A minibinder against a leucine rich repeat variant protein from Serratia

The surface covered by the binder was a largely helical face of a leucine rich repeat variant protein from Serratia, with aromatic and aliphatic side chains at its center and charged residues around its rim. The target sequence, which may represent one domain of the protein, was: MINSAKEFITLRESDNPDDYHRAIHEDIHADVWDDVIDNHPDMKVWIIANKNVPLRILKKLVNDQNKDVRFSIAMKRKLDFDLFDKLASDEDYSVRLCIARNKKVPTEILKKLSNDHEETIREVANQKLGN

The starting design was a minibinder of 89 residues: SVSVDPYKDLIVKGTDTEVFRLLGSVYQLGGEIFVDFIRQVFVFLRDLVKEDPSFTKVFKRVVRVAHIVVADDDDQDEAIKSIYSKVTS

Co-folded model of the target and the binder:
């Protein structure tokens, strides 16, 4: 169990594979999530990568001004429909393309992306829809 | 497949976040494409380290970011470990 923001950052930044493996796989105390988000904004991308990231945290960060944070959310397989829908309308091309390519993307979201103004996104969405 | 050649400067000089977006984008293209790209990246970095050991930190950082990209994918995480072991043996 990771019990502090300092512990998480130390593990994530370590060159020792055992340490950054802990940062990705270990449970994180509920209050540590909020501490990292509020006080260590440069770590948002990396704490989202933890396999136990709560859906609550993804929803808290889905409107983050940093497109790299939103891209890291779009990579997650545990998105619900509301997160898919929000990220499929993201202003950033790479976030929307990431959603179109996500293995868990719902058909309804692919239908929306088939009308995207960017040709590449329309092509990916249509391929997955069988059009 | 995706060639490493256009991305060599980004891999060496890029931020963790820039490397994360590159590897994440390749990962989204499919597992076989990703594994082949990772092998090319690790071979490239291994050869840099042979020429100049100061690149060891860059190599370790890129390995760390690769594992972050596939955090939700146990099969690909194991593939990265296997590639690293083979390339560095």
């Amino acid at each position: 169990m990771i019990n502090s923001a300092k512990e998480f950052i130390t593990l994530r930044e370590s060159d020792n594979p055992d340490d950054y493996h802990r940062a990705i796989h270990e449970d994180i105390h509920a209050d540590v999530w909020d501490d990292v988000i509020d006080n260590h904004p440069d770590m948002k991308v990396w704490i989202i990568a933890n396999k136990n990231v709560p859906l609550r945290i993804l929803k808290k960060l889905v409107n983050d001004q940093n497109k790299d944070v939103r891209f890291s959310i779009a990579m997650k397989r545990k998105l619900d429909f509301d997160l898919f829908d929000k990220l499929a309308s993201d202003e950033d091309y790479s976030v929307r393309l990431c959603i179109a390519r996500n293995k868990k993307v719902p058909t309804e979201i692919l239908k929306k992306l088939s009308n995207d103004h960017e040709e590449t996104i329309r092509e990916v969405a249509n391929q997955k829809l069988g059009n | 497949s995706v060639s490493v050649d256009p991305y060599k400067d980004l891999i060496v000089k890029g931020t963790d976040t820039e490397v994360f977006r590159l590897l994440g984008s390749v990962y989204q293209l499919g597992g076989e494409i990703f594994v082949d790209f990772i092998r090319q990246v690790f071979v490239f970095l291994r050869d840099l380290v042979k020429e100049d050991p100061s690149f060891t930190k860059v190599f370790k950082r890129v390995v760390r970011v690769a594992h972050i990209v596939v955090a939700d994918d146990d099969d690909q995480d194991e593939a990265i470990k296997s590639i690293y072991s083979k390339v560095t043996s």

Every structure and binding outcome described here was computed, and none was measured.

In the starting model, the binder's second helix lay across target residues V45, W46, F71 and M75. Its fourth helix met the region from target R12 to I24, and an acidic stretch, binder D72 to D74, faced target K51, K76 and R77. Each variant was made from the running best, initially the starting design, and compared with it.

(1) R64T made predicted binding weaker. From the fourth helix, binder R64 had donated a hydrogen bond to the backbone of target R12, formed a salt bridge with target D15 and rested against target Y20. Threonine retained only the contact with Y20. The reach and polar tip of arginine were probably worth more than the cost of lying near the like charge of R12. New contacts from binder I68 and D72 did not compensate, and the mutation was not kept.

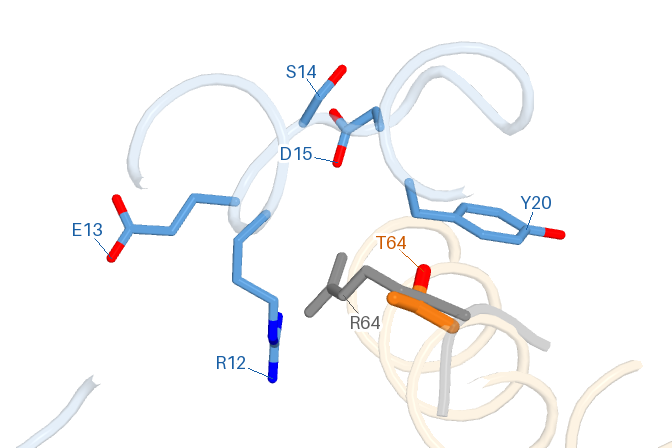
R64T near target R12, D15 and Y20, with the old side chain in gray, the new one in orange and target residues in blue. Throughout, dashed lines are the polar contacts of just the one model drawn; a bond that most other predictions lack is treated as absent in the text.

(2) Introduced into the running best, R39Y produced no net change in predicted binding. Position 39 lay in the binder's third helix, where neither arginine nor tyrosine made a persistent contact with the target. Exchanging a charge for an aromatic ring presumably mattered little so far from the interface, and R39 was retained.

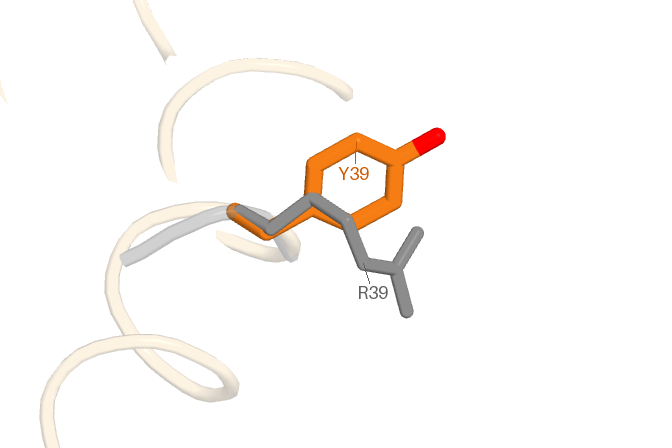
R39Y, with no target residue close enough to be drawn.

(3) V63L, when placed in the running best, left modelled binding about where it was. Valine at this position in the binder's fourth helix only grazed target Y20, and the larger leucine came no more firmly into contact. The running best was unchanged.

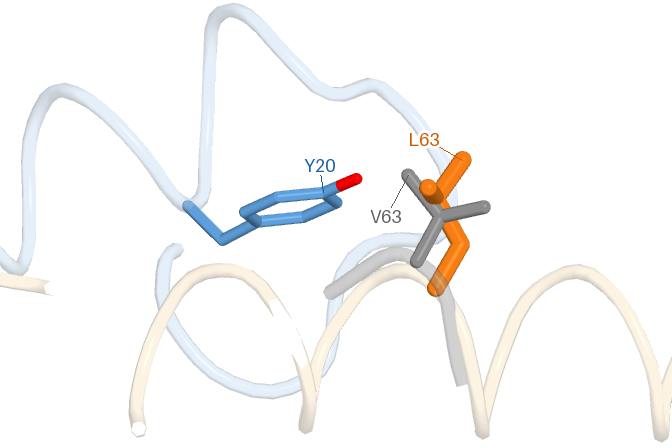
V63L beside target Y20.

(4) R21Q was predicted to make binding weaker. Binder R21, in the second helix, had formed salt bridges with target D68 and D92, donated a hydrogen bond to target S94 and lain against target F71. The shorter, neutral glutamine offered only a hydrogen bond to D68. This acidic patch appeared to need a positive side chain long enough to span it, and the variant was set aside.

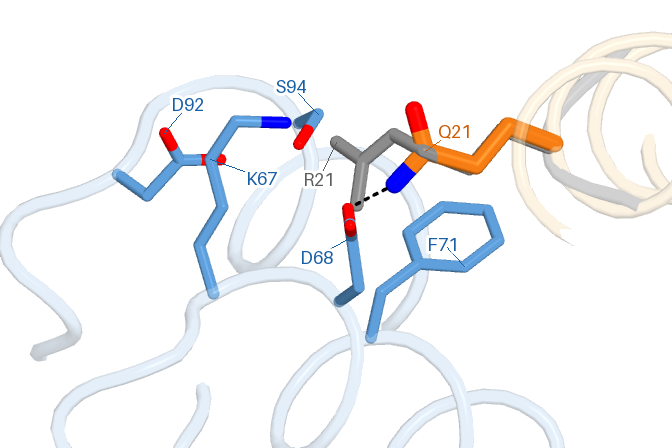
R21Q among target D68, F71, D92 and S94.

(5) Introduced into the running best, F20I produced a large loss in predicted binding. The ring of binder F20, in the second helix, had nestled among target V45, W46, F71 and S72, whereas isoleucine merely brushed V45 and F71. Binder Y27 and Q28, further along the helix, also lost contact with target M75. Hydrophobicity alone was evidently insufficient, and a broad ring seemed necessary to fill the site and seat the helix. F20 was retained.

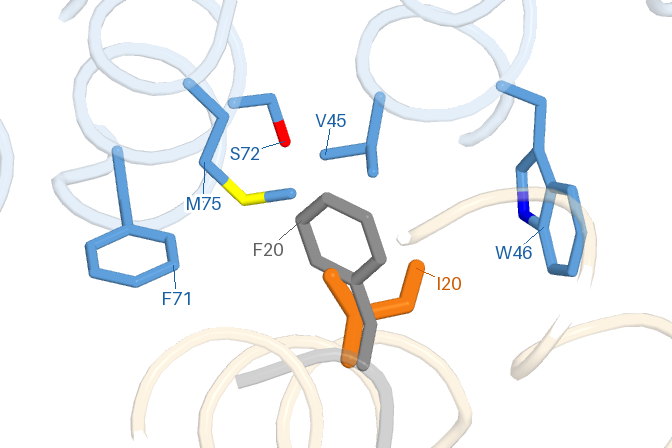
F20I among target V45, W46, F71, S72 and M75.

(6) R21N, when placed in the running best, shifted computed binding unfavorably. Like glutamine, asparagine formed a hydrogen bond to target D68 but gave up the salt bridges and the contacts with target F71 and S94. The agreement between the amides supported the inference that a neutral polar group could not replace the charge and reach of arginine, which stayed in place.

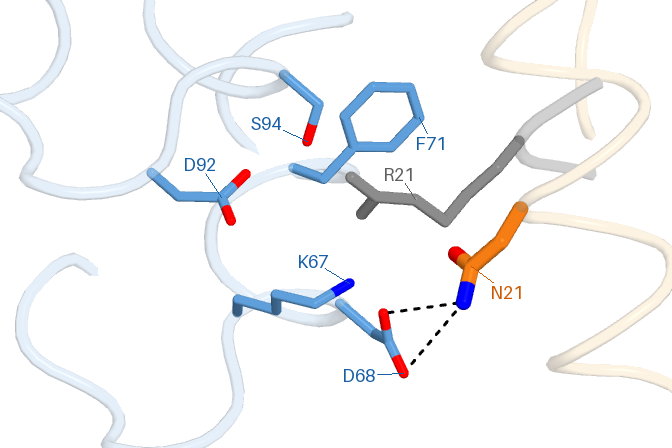
R21N with target D68, F71, D92 and S94.

(7) D73F made predicted binding weaker. Binder D73, in the loop after the fourth helix, had lain against target R77 and formed a salt bridge with it. Phenylalanine still touched R77 but could not pair with its charge, and binder Y27 lost both its hydrogen bond to R77 and its contact with target M75. The aspartate may therefore have helped to hold R77 in position for Y27. The mutation was not carried forward.

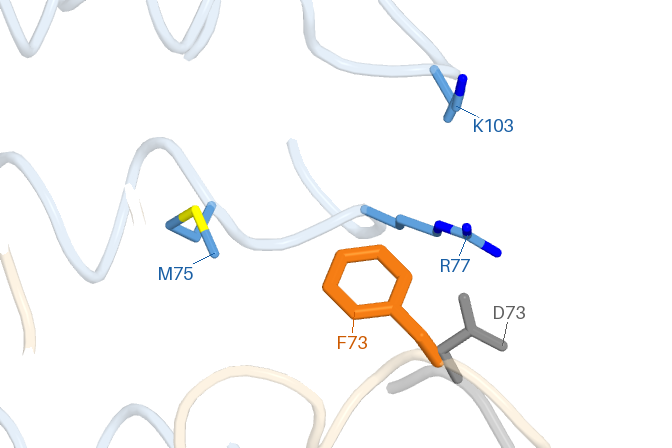
D73F near target M75, R77 and K103.

(8) Introduced into the running best, D73G produced a loss in modelled binding. Glycine, having no side chain, formed no salt bridge and scarcely met target R77, although the contacts of binder Y27 survived this time. Since a bulky and a minimal replacement both fared worse, the missing negative charge was the simplest shared explanation. D73 was retained.

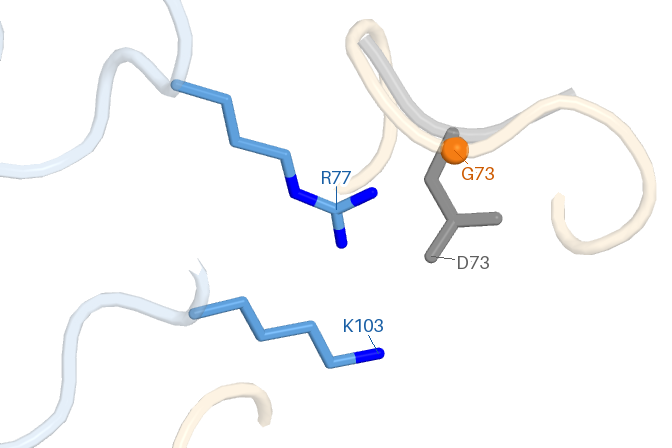
D73G near target R77 and K103.

(9) Q28L, when placed in the running best, left predicted binding essentially unchanged. Binder Q28, in the second helix, had contacted target M75, C98 and R101. Leucine instead lay against target F71, L97 and C98, with a hydrogen bond from its backbone to R101, while binder R21 lost its hydrogen bond to target S94. The gains and losses apparently balanced in this partly nonpolar patch, and Q28 remained.

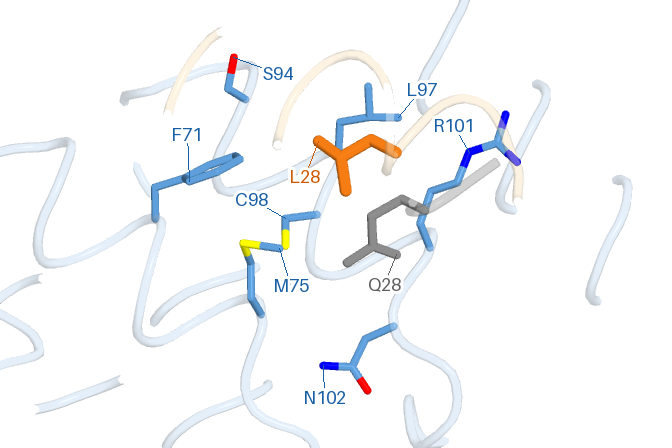
Q28L among target F71, M75, L97, C98 and R101.

(10) T17V made predicted binding stronger. Threonine at this position in the binder's second helix had rested against target D68, and valine kept that contact while also meeting target W46. Binder R64 gained a contact with target E13 and a hydrogen bond to its backbone. The mutation replaced a hydroxyl with a methyl group at almost constant size, so a plausible benefit was the removal of an unpartnered polar group from the edge of the hydrophobic center. This variant became the running best.

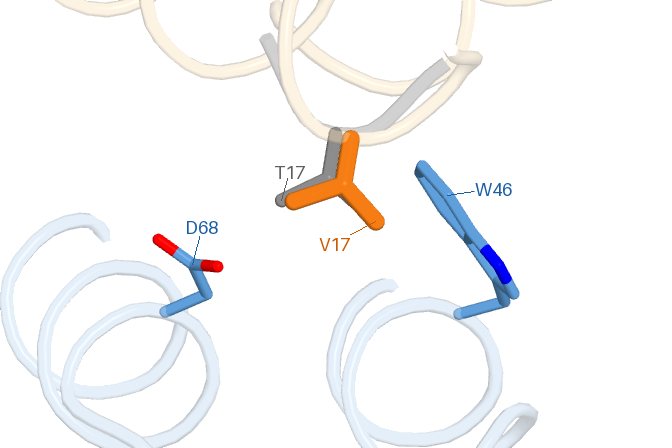
T17V beside target W46 and D68.

(11) Introduced into the running best, G24P produced a large loss in computed binding. Binder G24, in the second helix, had lightly touched target F71 and M75. Proline pressed against both, but binder R21 lost its salt bridge with target D92, and binder Y27 and Q28 parted from M75. Proline adds bulk and lacks the backbone amide hydrogen needed within a helix, so it probably distorted this helix or pushed it off the surface. The glycine was kept.

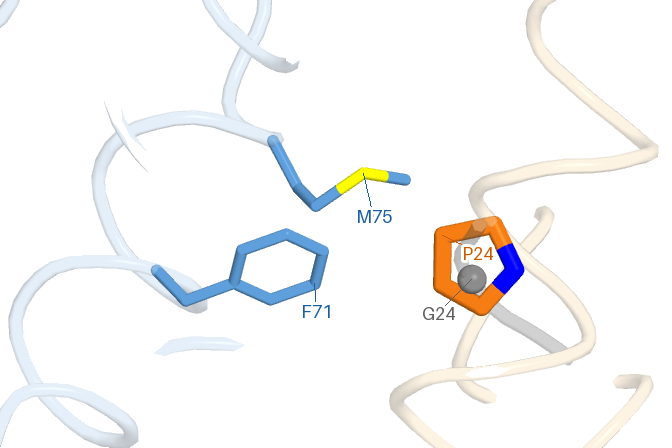
G24P against target F71 and M75.

(12) F20Y, when placed in the running best, left predicted binding about where it was. Tyrosine reproduced the contacts of phenylalanine with target V45, W46, F71 and S72, and its hydroxyl formed no evident hydrogen bond to the target. Taken with F20I, this suggested that the aromatic ring was the essential feature. The running best retained F20.

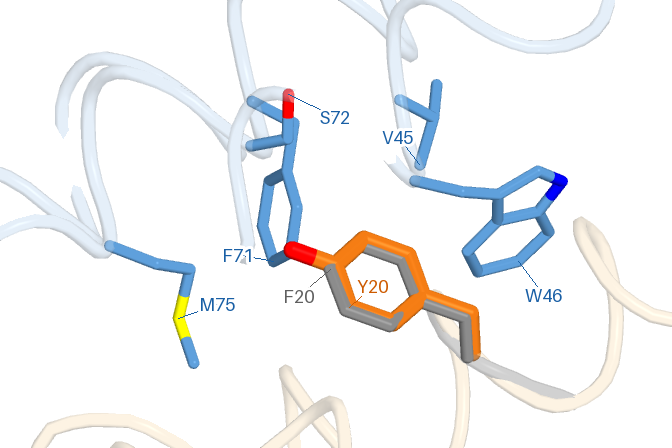
F20Y among target V45, W46, F71, S72 and M75.

(13) I68E was predicted to make binding stronger. Binder I68, in the fourth helix, had lain against target I24 and W46. Glutamate preserved those contacts, added one with target A49 and formed a salt bridge with target R12. Its methylene groups could presumably serve the nonpolar surface while its carboxylate offset the positive charge where target R12 and binder R64 approached each other. R64 itself lost its salt bridge with target D15 but gained a hydrogen bond to the backbone of target S14, and binder L29 came into contact with target R101. The variant, carrying T17V + I68E, became the running best.

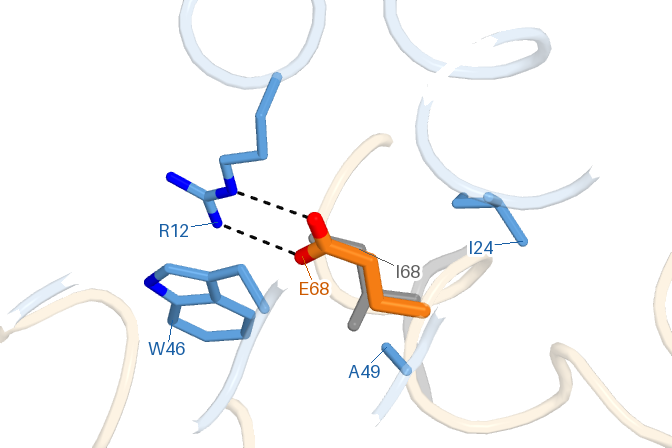
I68E among target R12, I24, W46 and A49.

(14) Introduced into the running best, D72E produced no net change in predicted binding. In the loop, binder D72 had formed a salt bridge with target K76, touched target R77 and made a hydrogen bond to its backbone. Glutamate kept the interactions with R77 and still touched K76, but that salt bridge was lost, as was the one between binder D74 and target K51. Neither pairing appeared indispensable while the loop remained acidic, and D72 was left in place.

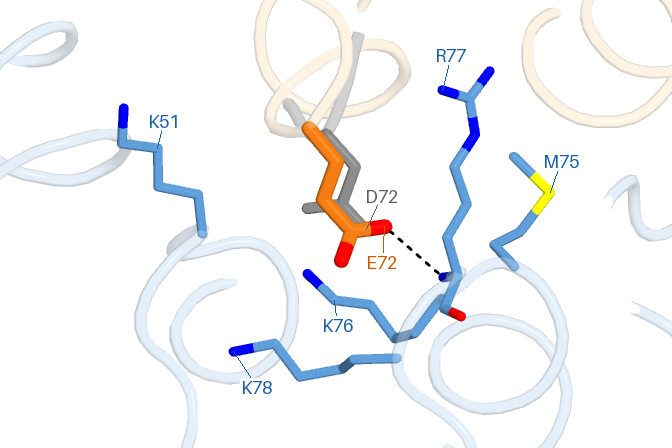
D72E near target K51, K76 and R77.

(15) D72Y, when placed in the running best, shifted modelled binding unfavorably. Tyrosine lay against target A49, M75 and K76, abandoning the salt bridge with K76 and the interactions with target R77. Binder Y27 and Q28 lost contact with M75, and Y27 also lost its hydrogen bond to R77. Because glutamate had been tolerated without the salt bridge, the likelier causes were the loss of overall negative charge and a ring that crowded its neighbors away from M75. The variant was set aside.

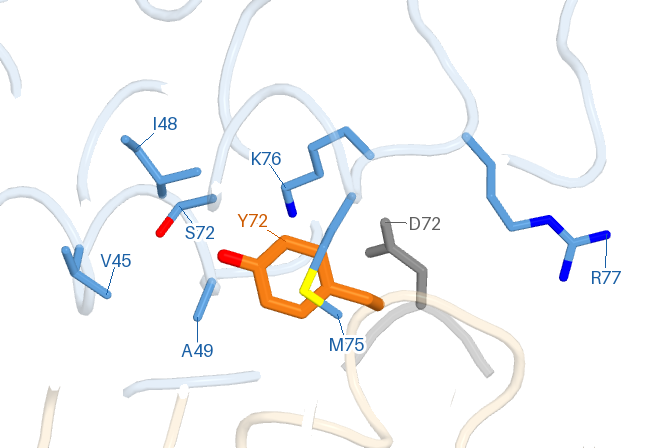
D72Y near target A49, M75, K76 and R77.

(16) V17A made no appreciable difference to predicted binding. Alanine in the binder's second helix still touched target D68 but no longer reached target W46, and binder F20 lost its contact with target V45. The W46 contact was thus unlikely to be the whole explanation for the earlier gain from T17V. The absence of a hydroxyl, common to valine and alanine, fitted both results better, although alanine's preference for helices may also have offset its lost contacts. V17 was retained.

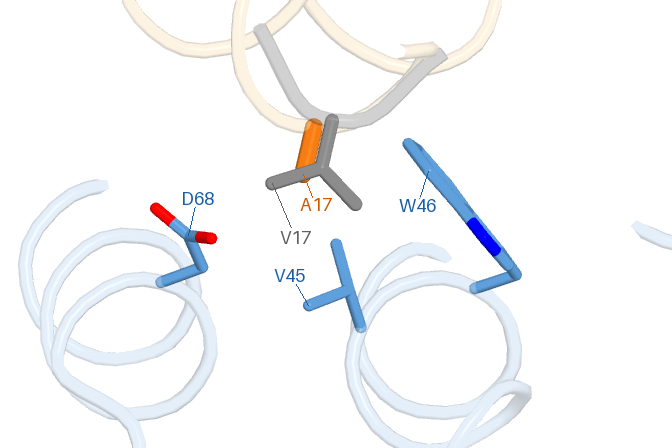
V17A near target V45, W46 and D68.

(17) Introduced into the running best, K57R produced no net change in computed binding. Lysine at this position in the binder's fourth helix formed a salt bridge with target D15, and arginine did the same. Either positive side chain seemed adequate for this peripheral pairing, and K57 stayed.

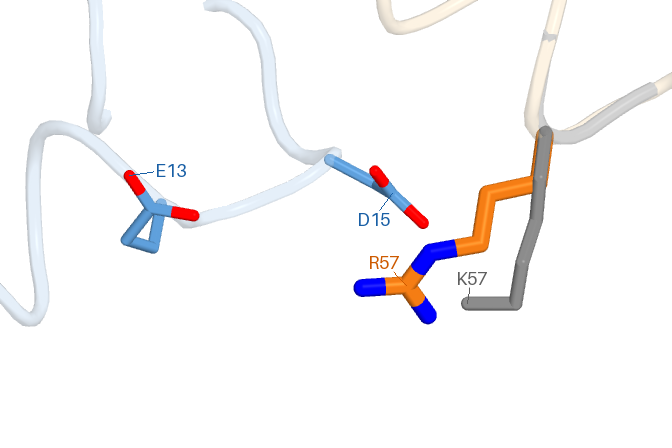
K57R near target E13 and D15.

(18) D77H, when placed in the running best, left predicted binding about where it was. Binder D77, in the fifth helix, had only skimmed target H25, whereas histidine rested against it. Binder H67 and K81 also met target H21, while binder D72 lost its packing against target R77. The added contacts at the rim brought no evident net benefit, and the mutation was not adopted.

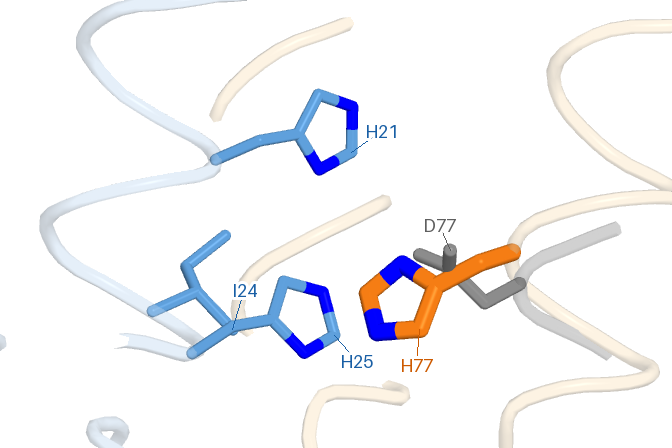
D77H near target H21, I24 and H25.

The best design overall carried T17V + I68E. It was predicted to bind far better than the starting design, and its interface was modelled with confidence. Its sequence was: SVSVDPYKDLIVKGTDVEVFRLLGSVYQLGGEIFVDFIRQVFVFLRDLVKEDPSFTKVFKRVVRVAHEVVADDDDQDEAIKSIYSKVTS

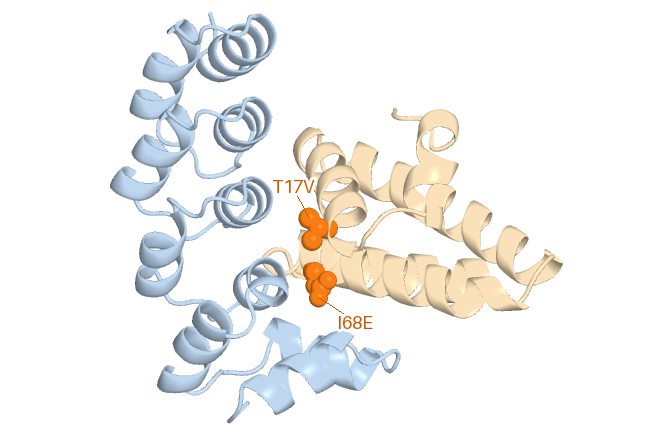
The whole final complex, with the target in pale blue, the binder in pale orange and the side chains changed by T17V + I68E as orange spheres.

Taken together, the predictions favored a binder whose second helix sat closely on the target's hydrophobic center. They called for an aromatic ring, phenylalanine or tyrosine, at binder position 20 among target V45, W46, F71 and S72, and a small nonpolar residue, valine or alanine, at position 17. Around this center they favored side chains matched to the target's polar rim: arginine at binder position 21 for target D68 and D92, arginine at 64 for the backbone from target R12 to S14, glutamate at 68 for target R12, and acidic residues at 72 and 73 facing target K76 and R77. Binder positions 28, 39, 57, 63 and 77 tolerated the substitutions tried without predicted gain.

The predictions disfavored isoleucine in place of the ring at binder position 20, proline in place of glycine at 24, shorter neutral residues at 21 or 64, and uncharged replacements at 72 or 73. They also argued against disturbing the contact between binder Y27 and target M75, since every variant that lost it was predicted to bind more weakly, even when the new side chain made additional contacts of its own.